Nanobody variants against the B5 domain of a phenylalanine–tRNA ligase

The binder covered a patch of β-strands and adjoining loops on the target, the B5 domain of the phenylalanine–tRNA ligase beta subunit from Trichormus variabilis. It was a 124-residue nanobody, and each variant was compared with its parent, the best design up to that step. All structures and outcomes were computed predictions, and none was measured in an assay.

Target sequence: TWSRSIFLRLDRVNEVLGPINVGETGELEAKDVERTLTALGCELTPAGEGTWNVSVPPYRYRDLEREIDLIEEVARLYGYDNFCD

Starting nanobody: EVQLLESGGGEVQPGGSLRLSCAASGFTLSSNYLSWYRQAPGKQREWVSTIDPGGSTQYAESVKGRFTISRDNAKNTLYLQMSSLRAEDTAVYYCARLGDSYSDDGPYYNGPVWGQGTLVTVKP

The predicted pose of the binder on its target:
Amino acid sequence: TWSRSIFLRLDRVNEVLGPINVGETGELEAKDVERTLTALGCELTPAGEGTWNVSVPPYRYRDLEREIDLIEEVARLYGYDNFCD
Amino acid sequence: EVQLLESGGGEVQPGGSLRLSCAASGFTLSSNYLSWYRQAPGKQREWVSTIDPGGSTQYAESVKGRFTISRDNAKNTLYLQMSSLRAEDTAVYYCARLGDSYSDDGPYYNGPVWGQGTLVTVKP
């Protein structure tokens, strides 16, 4: 069975979204990305430190096509109020 | 067609060494993220190592210092040099192509391409 996969990088997530005003580090950690996208129904395959191949659930194929789409979903699920700027 | 074929597995004593090969056809290794994974009986497949298009390497903590990923672009072959092998390294090892770039124009619909695996057994 084939499914859509998108390559996702934690550094790019933090670069796009900017710093957070919660937690100790001021940036999202791998566990934050894993928690949010798993809750969305994605399956994450580690591909290195802070890097995943993300399998998208079929009902999201129309709107989750690129890395940026996954980054936007991370922001939405993490909560926009948690980001600075 | 895109294919990956692993070889080089076998039985080895603790502390021994093996080099696994992954011959690629249907695509060029040099522009792709390439990885090794392993799966022990009854366990989930786990990530072992990745080499990126620029040649940077990353390793799972459990194999750092013992395993080396490399590629030979002329032979279109990915390698995993394993040394100081332990019983817990016993697994079927898979190579995978994870993608060629994060291009906006590239194909986004293909998941990883997997080989069929090669068995490594480290005797107790």
């Amino acid at each position: 069975t084939w499914s859509r996969s998108i390559f996702l990088r934690l550094d790019r997530v933090n670069e796009v979204l900017g710093p957070i005003n919660v937690g100790e580090t001021g940036e999202l950690e791998a566990k934050d990305v894993e928690r949010t996208l798993t809750a969305l129904g994605c399956e994450l395959t580690p591909a290195g430190e802070g890097t995943w191949n993300v399998s998208v659930p079929p009902y999201r194929y129309r709107d989750l096509e690129r890395e940026i789409d996954l980054i936007e979903e991370v922001a939405r699920l993490y909560g926009y109020d948690n980001f600075c700027d | 067609e895109v294919q990956l074929l692993e070889s080089g597995g076998g039985e080895v004593q603790p502390g021994g060494s093996l080099r696994l090969s992954c011959a690629a056809s249907g695509f060029t290794l040099s522009s792709n993220y390439l990885s090794w994974y392993r799966q022990a009986p009854g366990k989930q497949r786990e990530w072992v190592s990745t080499i990126d298009p620029g040649g940077s390497t990353q390793y799972a903590e459990s194999v750092k210092g013992r395993f080396t990923i490399s590629r030979d672009n002329a032979k279109n072959t990915l390698y995993l040099q394993m040394s100081s092998l332990r019983a817990e390294d016993t697994a079927v090892y898979y190579c995978a192509r994870l993608g060629d770039s994060y291009s906006d124009d590239g194909p986004y619909y293909n998941g990883p391409v997997w080989g069929q695996g090669t068995l490594v057994t480290v005797k107790p």

Step 1 made the change Y33D in the binder's CDR1, where the tyrosine had rested against target F7. The prediction was that Y33D greatly weakened binding. No reliable pose emerged, plausibly because a charged carboxylate is a poor partner for a phenyl ring.

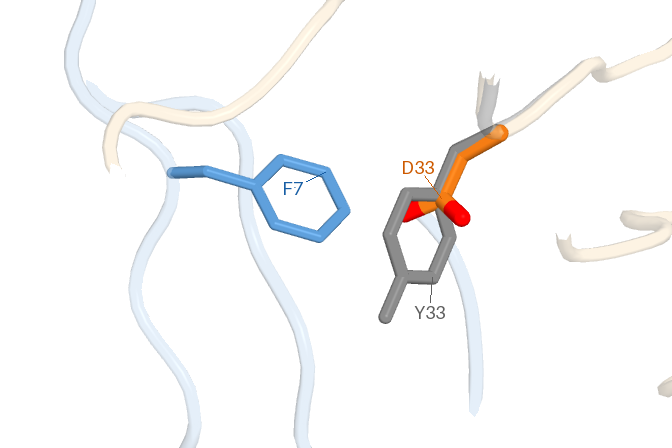
Y33D overlaid on the parent's pose beside target F7, with the old side chain gray, the new one orange and target residues blue. Throughout, dashed lines are the polar contacts of just the one model drawn; the discussion ignores those that don't recur across predictions.

Step 2 replaced the same tyrosine, which lay against target F7, with proline. The Y33P variant was predicted to bind more strongly and became the parent. Proline kept the F7 contact. Binder W47 gained a hydrogen bond to the backbone of target A47, binder L98 traded A47 for target N53, and the backbone of binder G99 bonded to N53. A compact nonpolar ring may have suited F7 while letting neighboring residues settle closer.

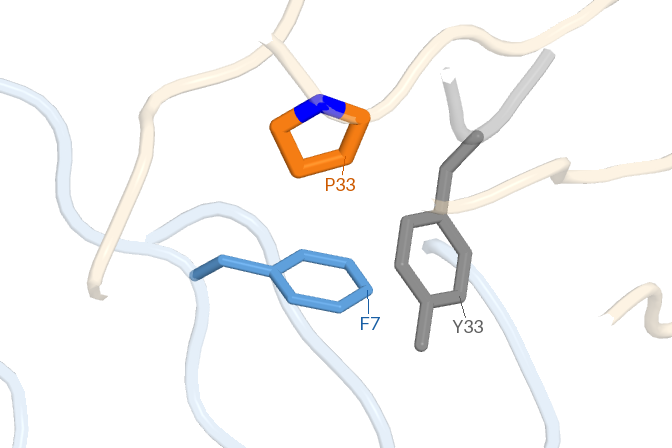
Y33P beside target F7.

Step 3 introduced D100F in CDR3, where the aspartate had only grazed target S5. Following D100F, the target was expected to be bound far less well than by the parent. The variant could not be placed with confidence, and so slight an original contact did not explain the loss.

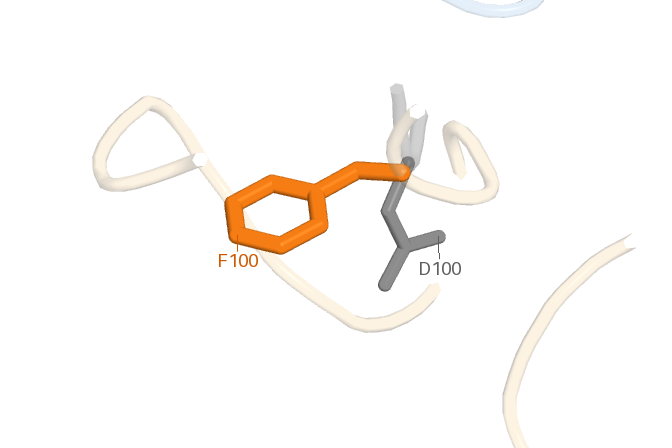
D100F, with no target residue near enough to be drawn.

Step 4 made T50A in CDR2, where the threonine had touched target F7 and hydrogen-bonded to the backbone of target A47. The change was predicted to weaken binding sharply. No dependable complex resulted. Alanine lacks both the hydroxyl and the branching methyl of threonine, so it probably gave up both interactions.

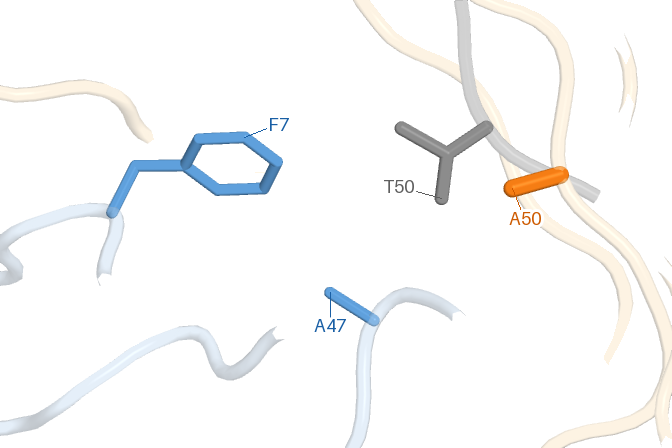
T50A with target F7 and A47.

Step 5 tested Q58K in CDR2. The glutamine had lain against target G48 and hydrogen-bonded to target T51 and the E49 backbone. The variant was computed to bind much less strongly, and its pose was uncertain. An amide can both donate and accept hydrogen bonds whereas lysine only donates, which may have mattered more than any attraction to the acidic E49.

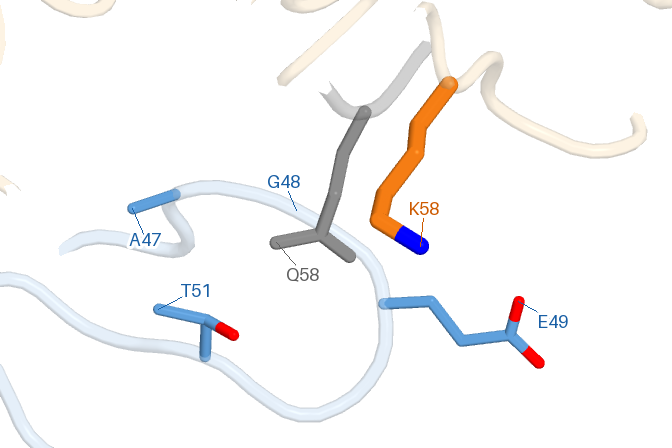
Q58K with target A47, G48, E49 and T51.

Step 6 combined L98I, P107D and Y108N in CDR3. L98 had contacted target F7 and N53, P107 had made no lasting contact, and Y108 had brushed target W2. Following these changes, predicted binding was far poorer than the parent's. No trustworthy pose was found. Isoleucine's different branching might have spoiled the fit against F7, but no single change could be blamed.

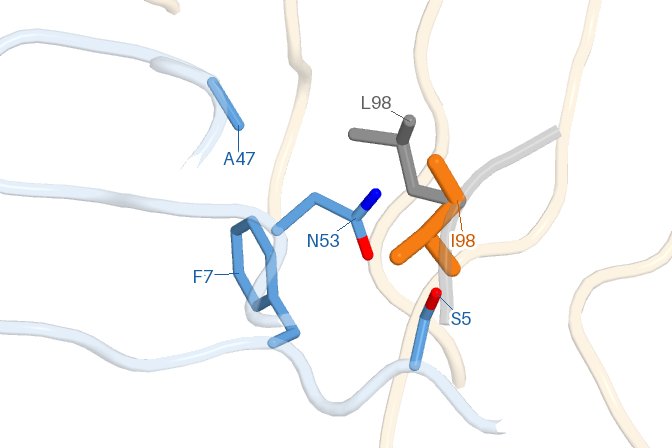
L98I with target S5, F7, A47 and N53.

Step 7 combined S103Q, P107V and P112N in CDR3. Of the old residues, only P112 had held a steady contact, with target S5. The set was expected to weaken binding. N112 hydrogen-bonded to target N53, while Q103 and V107 found no stable partner. The pose shifted, and its gains included a salt bridge from binder K64 to target E49. However, binder W47 and S101 lost their bonds to the backbones of target A47 and F7, and binder Y102 left target R9. These losses may have outweighed the gains.

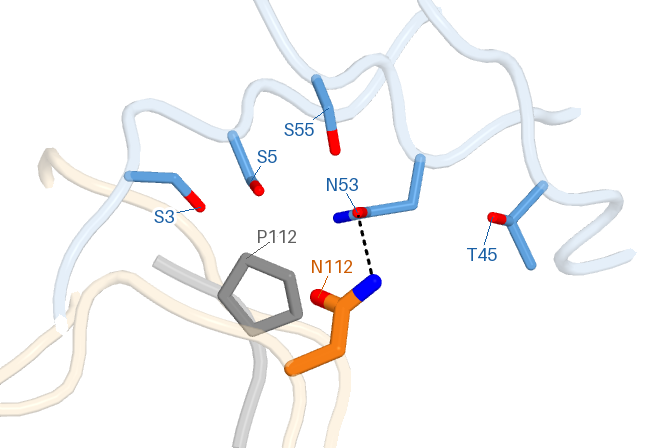
P112N with target S3, S5, T45, N53 and S55.

Step 8 made S103G alone, at a CDR3 serine with no persistent target contact. The variant was predicted to bind more strongly and was carried forward along with Y33P. G103 only skimmed target S5, I6 and E65, too lightly to explain the gain. Glycine's small size and backbone freedom may have eased the loop's approach.

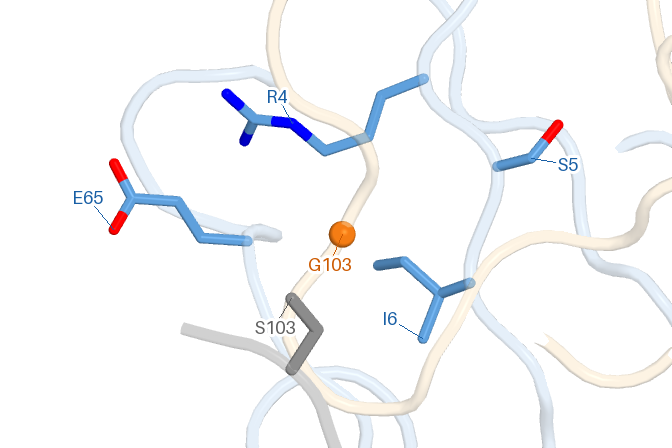
S103G with target R4, S5, I6 and E65, the parent overlaid on the new pose.

Step 9 introduced D104P in CDR3, where the aspartate had lightly touched target R4 and S5. Following D104P, modelled binding was far worse than the parent's. The proline made only glancing contact with target R66. Its ring restricts the backbone and removes an amide hydrogen, either of which could have disturbed the loop.

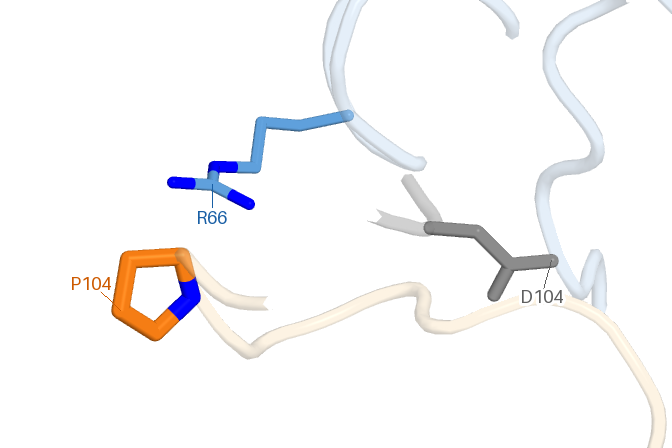
D104P with target R66, the parent overlaid on the new pose.

Step 10 tested D100V. In the current parent, the backbone of binder D100 had hydrogen-bonded to that of target F7. The prediction was that D100V greatly weakened binding, and no reliable pose emerged. Since valine and phenylalanine both fared badly, the aspartate may have supported a loop shape that hydrophobic residues did not.

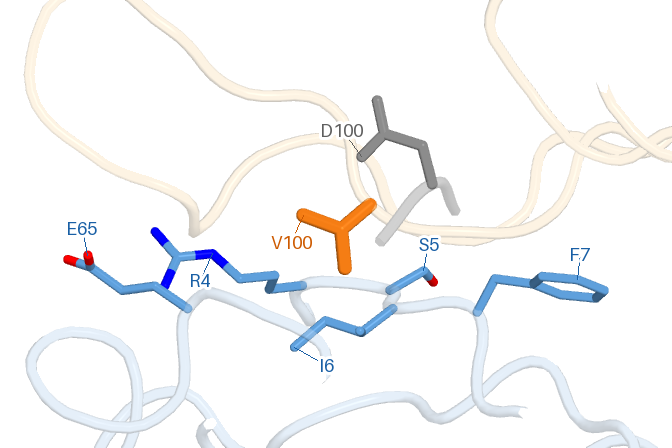
D100V overlaid on the parent's pose, with target R4, S5, I6, F7 and E65.

Step 11 made D104Y, replacing the aspartate that had grazed target R4 and S5. The variant was expected to bind about as strongly as the parent, which was retained. The tyrosine made no steady contact. Tolerance of so different a side chain suggested that proline's penalty here had come from the backbone.

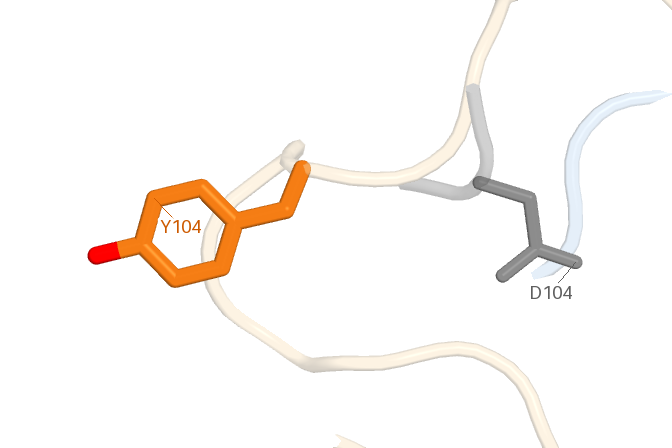
D104Y, the parent overlaid on the new pose, with no target residue near enough to be drawn.

Step 12 introduced P112M in CDR3, where the proline by then sat against target T45 and N53. Following P112M, the target was predicted to be bound better, and the variant became the parent. Methionine kept both contacts, and binder N110 gained a backbone-to-backbone hydrogen bond with target S5. Releasing the proline's constraint may have let this stretch align with the target strand.

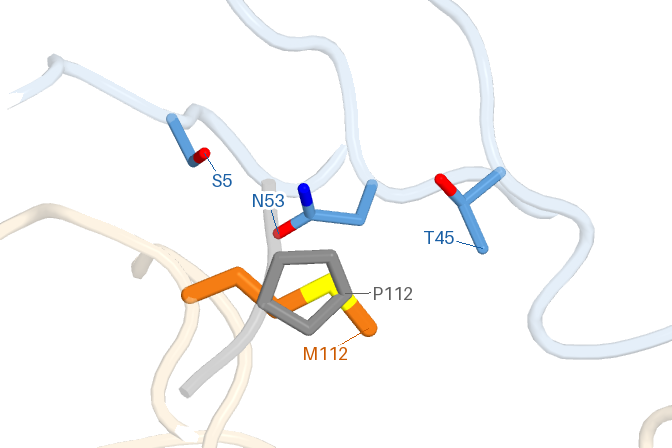
P112M with target S5, T45 and N53.

Step 13 made G99A in CDR3, where the glycine backbone had hydrogen-bonded to target N53. The change was computed to weaken binding severely. Alanine kept that bond and met target S5 and I6, and binder Y37 gained packing against target P46. However, binder L98 lost N53, and binder Q58 lost target G48 and T51. Even a methyl group appeared to push the binder out of its close fit.

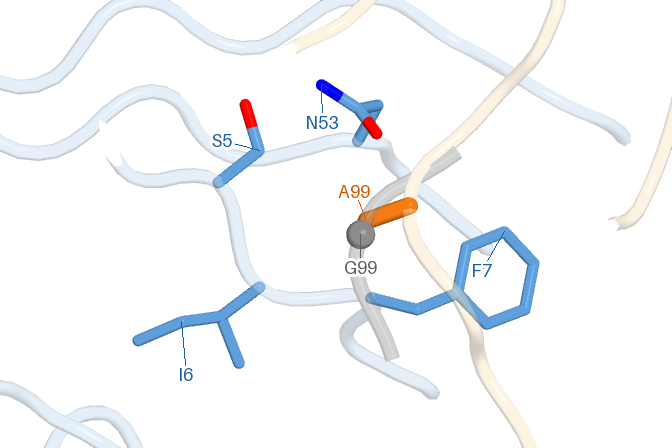
G99A with target S5, I6, F7 and N53.

Step 14 combined T57I in CDR2 with Y102D and M112T in CDR3. T57 had lacked a steady contact, Y102 had brushed target R9 and R66, and M112 had rested on target T45 and N53. The variant was predicted to bind more strongly, and all three changes were carried forward. T112 hydrogen-bonded to target S5 and N53, D102 grazed R66, I57 remained without a partner, and binder T50 regained contact with target F7. The new bonds, or a negative charge near arginine, may have helped, but neither was isolated.

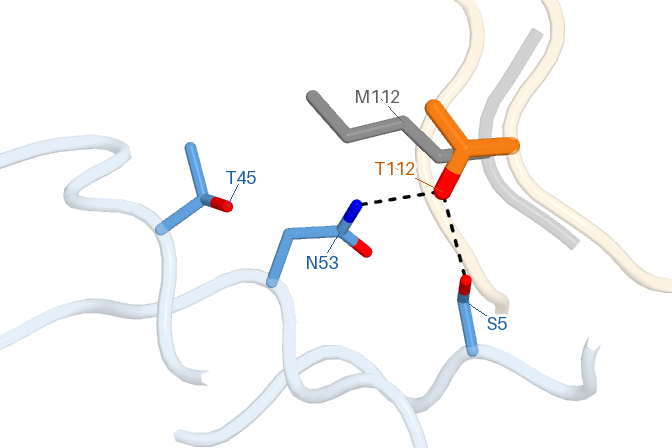
M112T with target S5, T45 and N53.

Step 15 tested N110F in CDR3, where the asparagine's backbone had paired with that of target S5. Following N110F, the target was expected to be bound about as well as before, and the parent was kept. F110 only brushed target W2, and both the S5 pairing and a backbone bond between binder G99 and target F7 disappeared. The contacts did not explain why these losses cost so little.

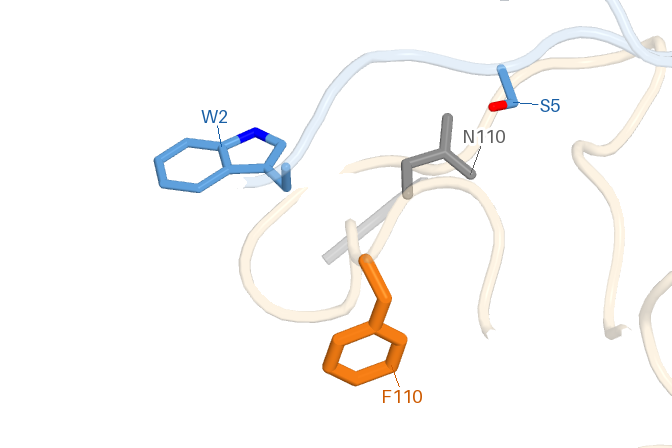
N110F with target W2 and S5.

Step 16 made G99F, at the glycine whose backbone had bonded to target N53 and the F7 backbone. The change was predicted to weaken binding greatly. F99 lay against target I6 and kept the F7 bond but lost N53. Binder S101 gained contacts with target R66 and E67, yet both it and binder T50 lost F7, and binder Q58 lost target T51. As with alanine, a side chain here seemed to displace contacts elsewhere.

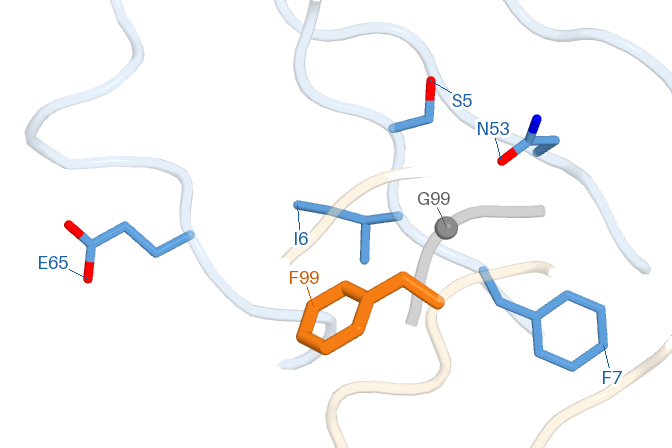
G99F with target S5, I6, F7, N53 and E65.

The best design came from step 14 and carried Y33P, T57I, Y102D, S103G and P112T relative to the start. It was predicted to bind far better than the starting nanobody, and its interface was modelled with confidence.

Final nanobody: EVQLLESGGGEVQPGGSLRLSCAASGFTLSSNPLSWYRQAPGKQREWVSTIDPGGSIQYAESVKGRFTISRDNAKNTLYLQMSSLRAEDTAVYYCARLGDSDGDDGPYYNGTVWGQGTLVTVKP

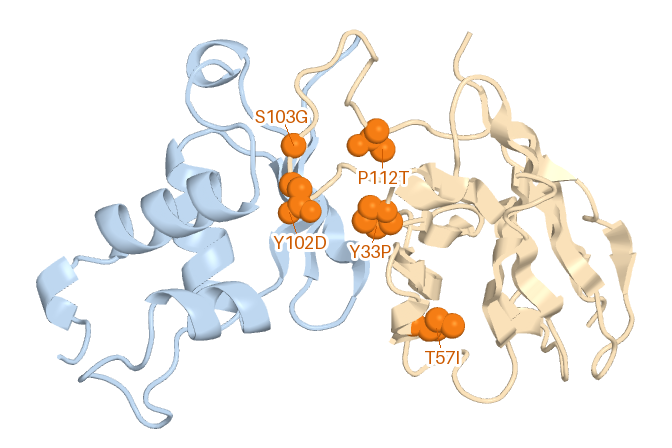
The whole final complex, with the target pale blue, the binder pale orange and side chains that differ from the start as orange spheres.

Overall, the predictions favored a binder that surrounded target F7 with small or aliphatic side chains, namely P33, T50 and L98. Along the target stretch from T45 to T51, the framework aromatics Y37 and W47, which were never varied, supplied packing and hydrogen bonds, while the hydroxyl of binder T50 and the amide of binder Q58 appeared important. CDR3 bonded largely through its backbone, pairing binder G99, S101 and N110 with target F7, E67 and S5 respectively, although the last pairing seemed dispensable. The loop did best with glycine at 99 and 103 and aspartate at 100. At 112, methionine improved on proline, and the best design used threonine to reach target S5 and N53.

The predictions disfavored aspartate at binder position 33, alanine at 50, lysine at 58, added bulk at 99, hydrophobic residues at 100 and proline at 104. Aromatic residues at 104 and 110 were tolerated but brought no predicted gain.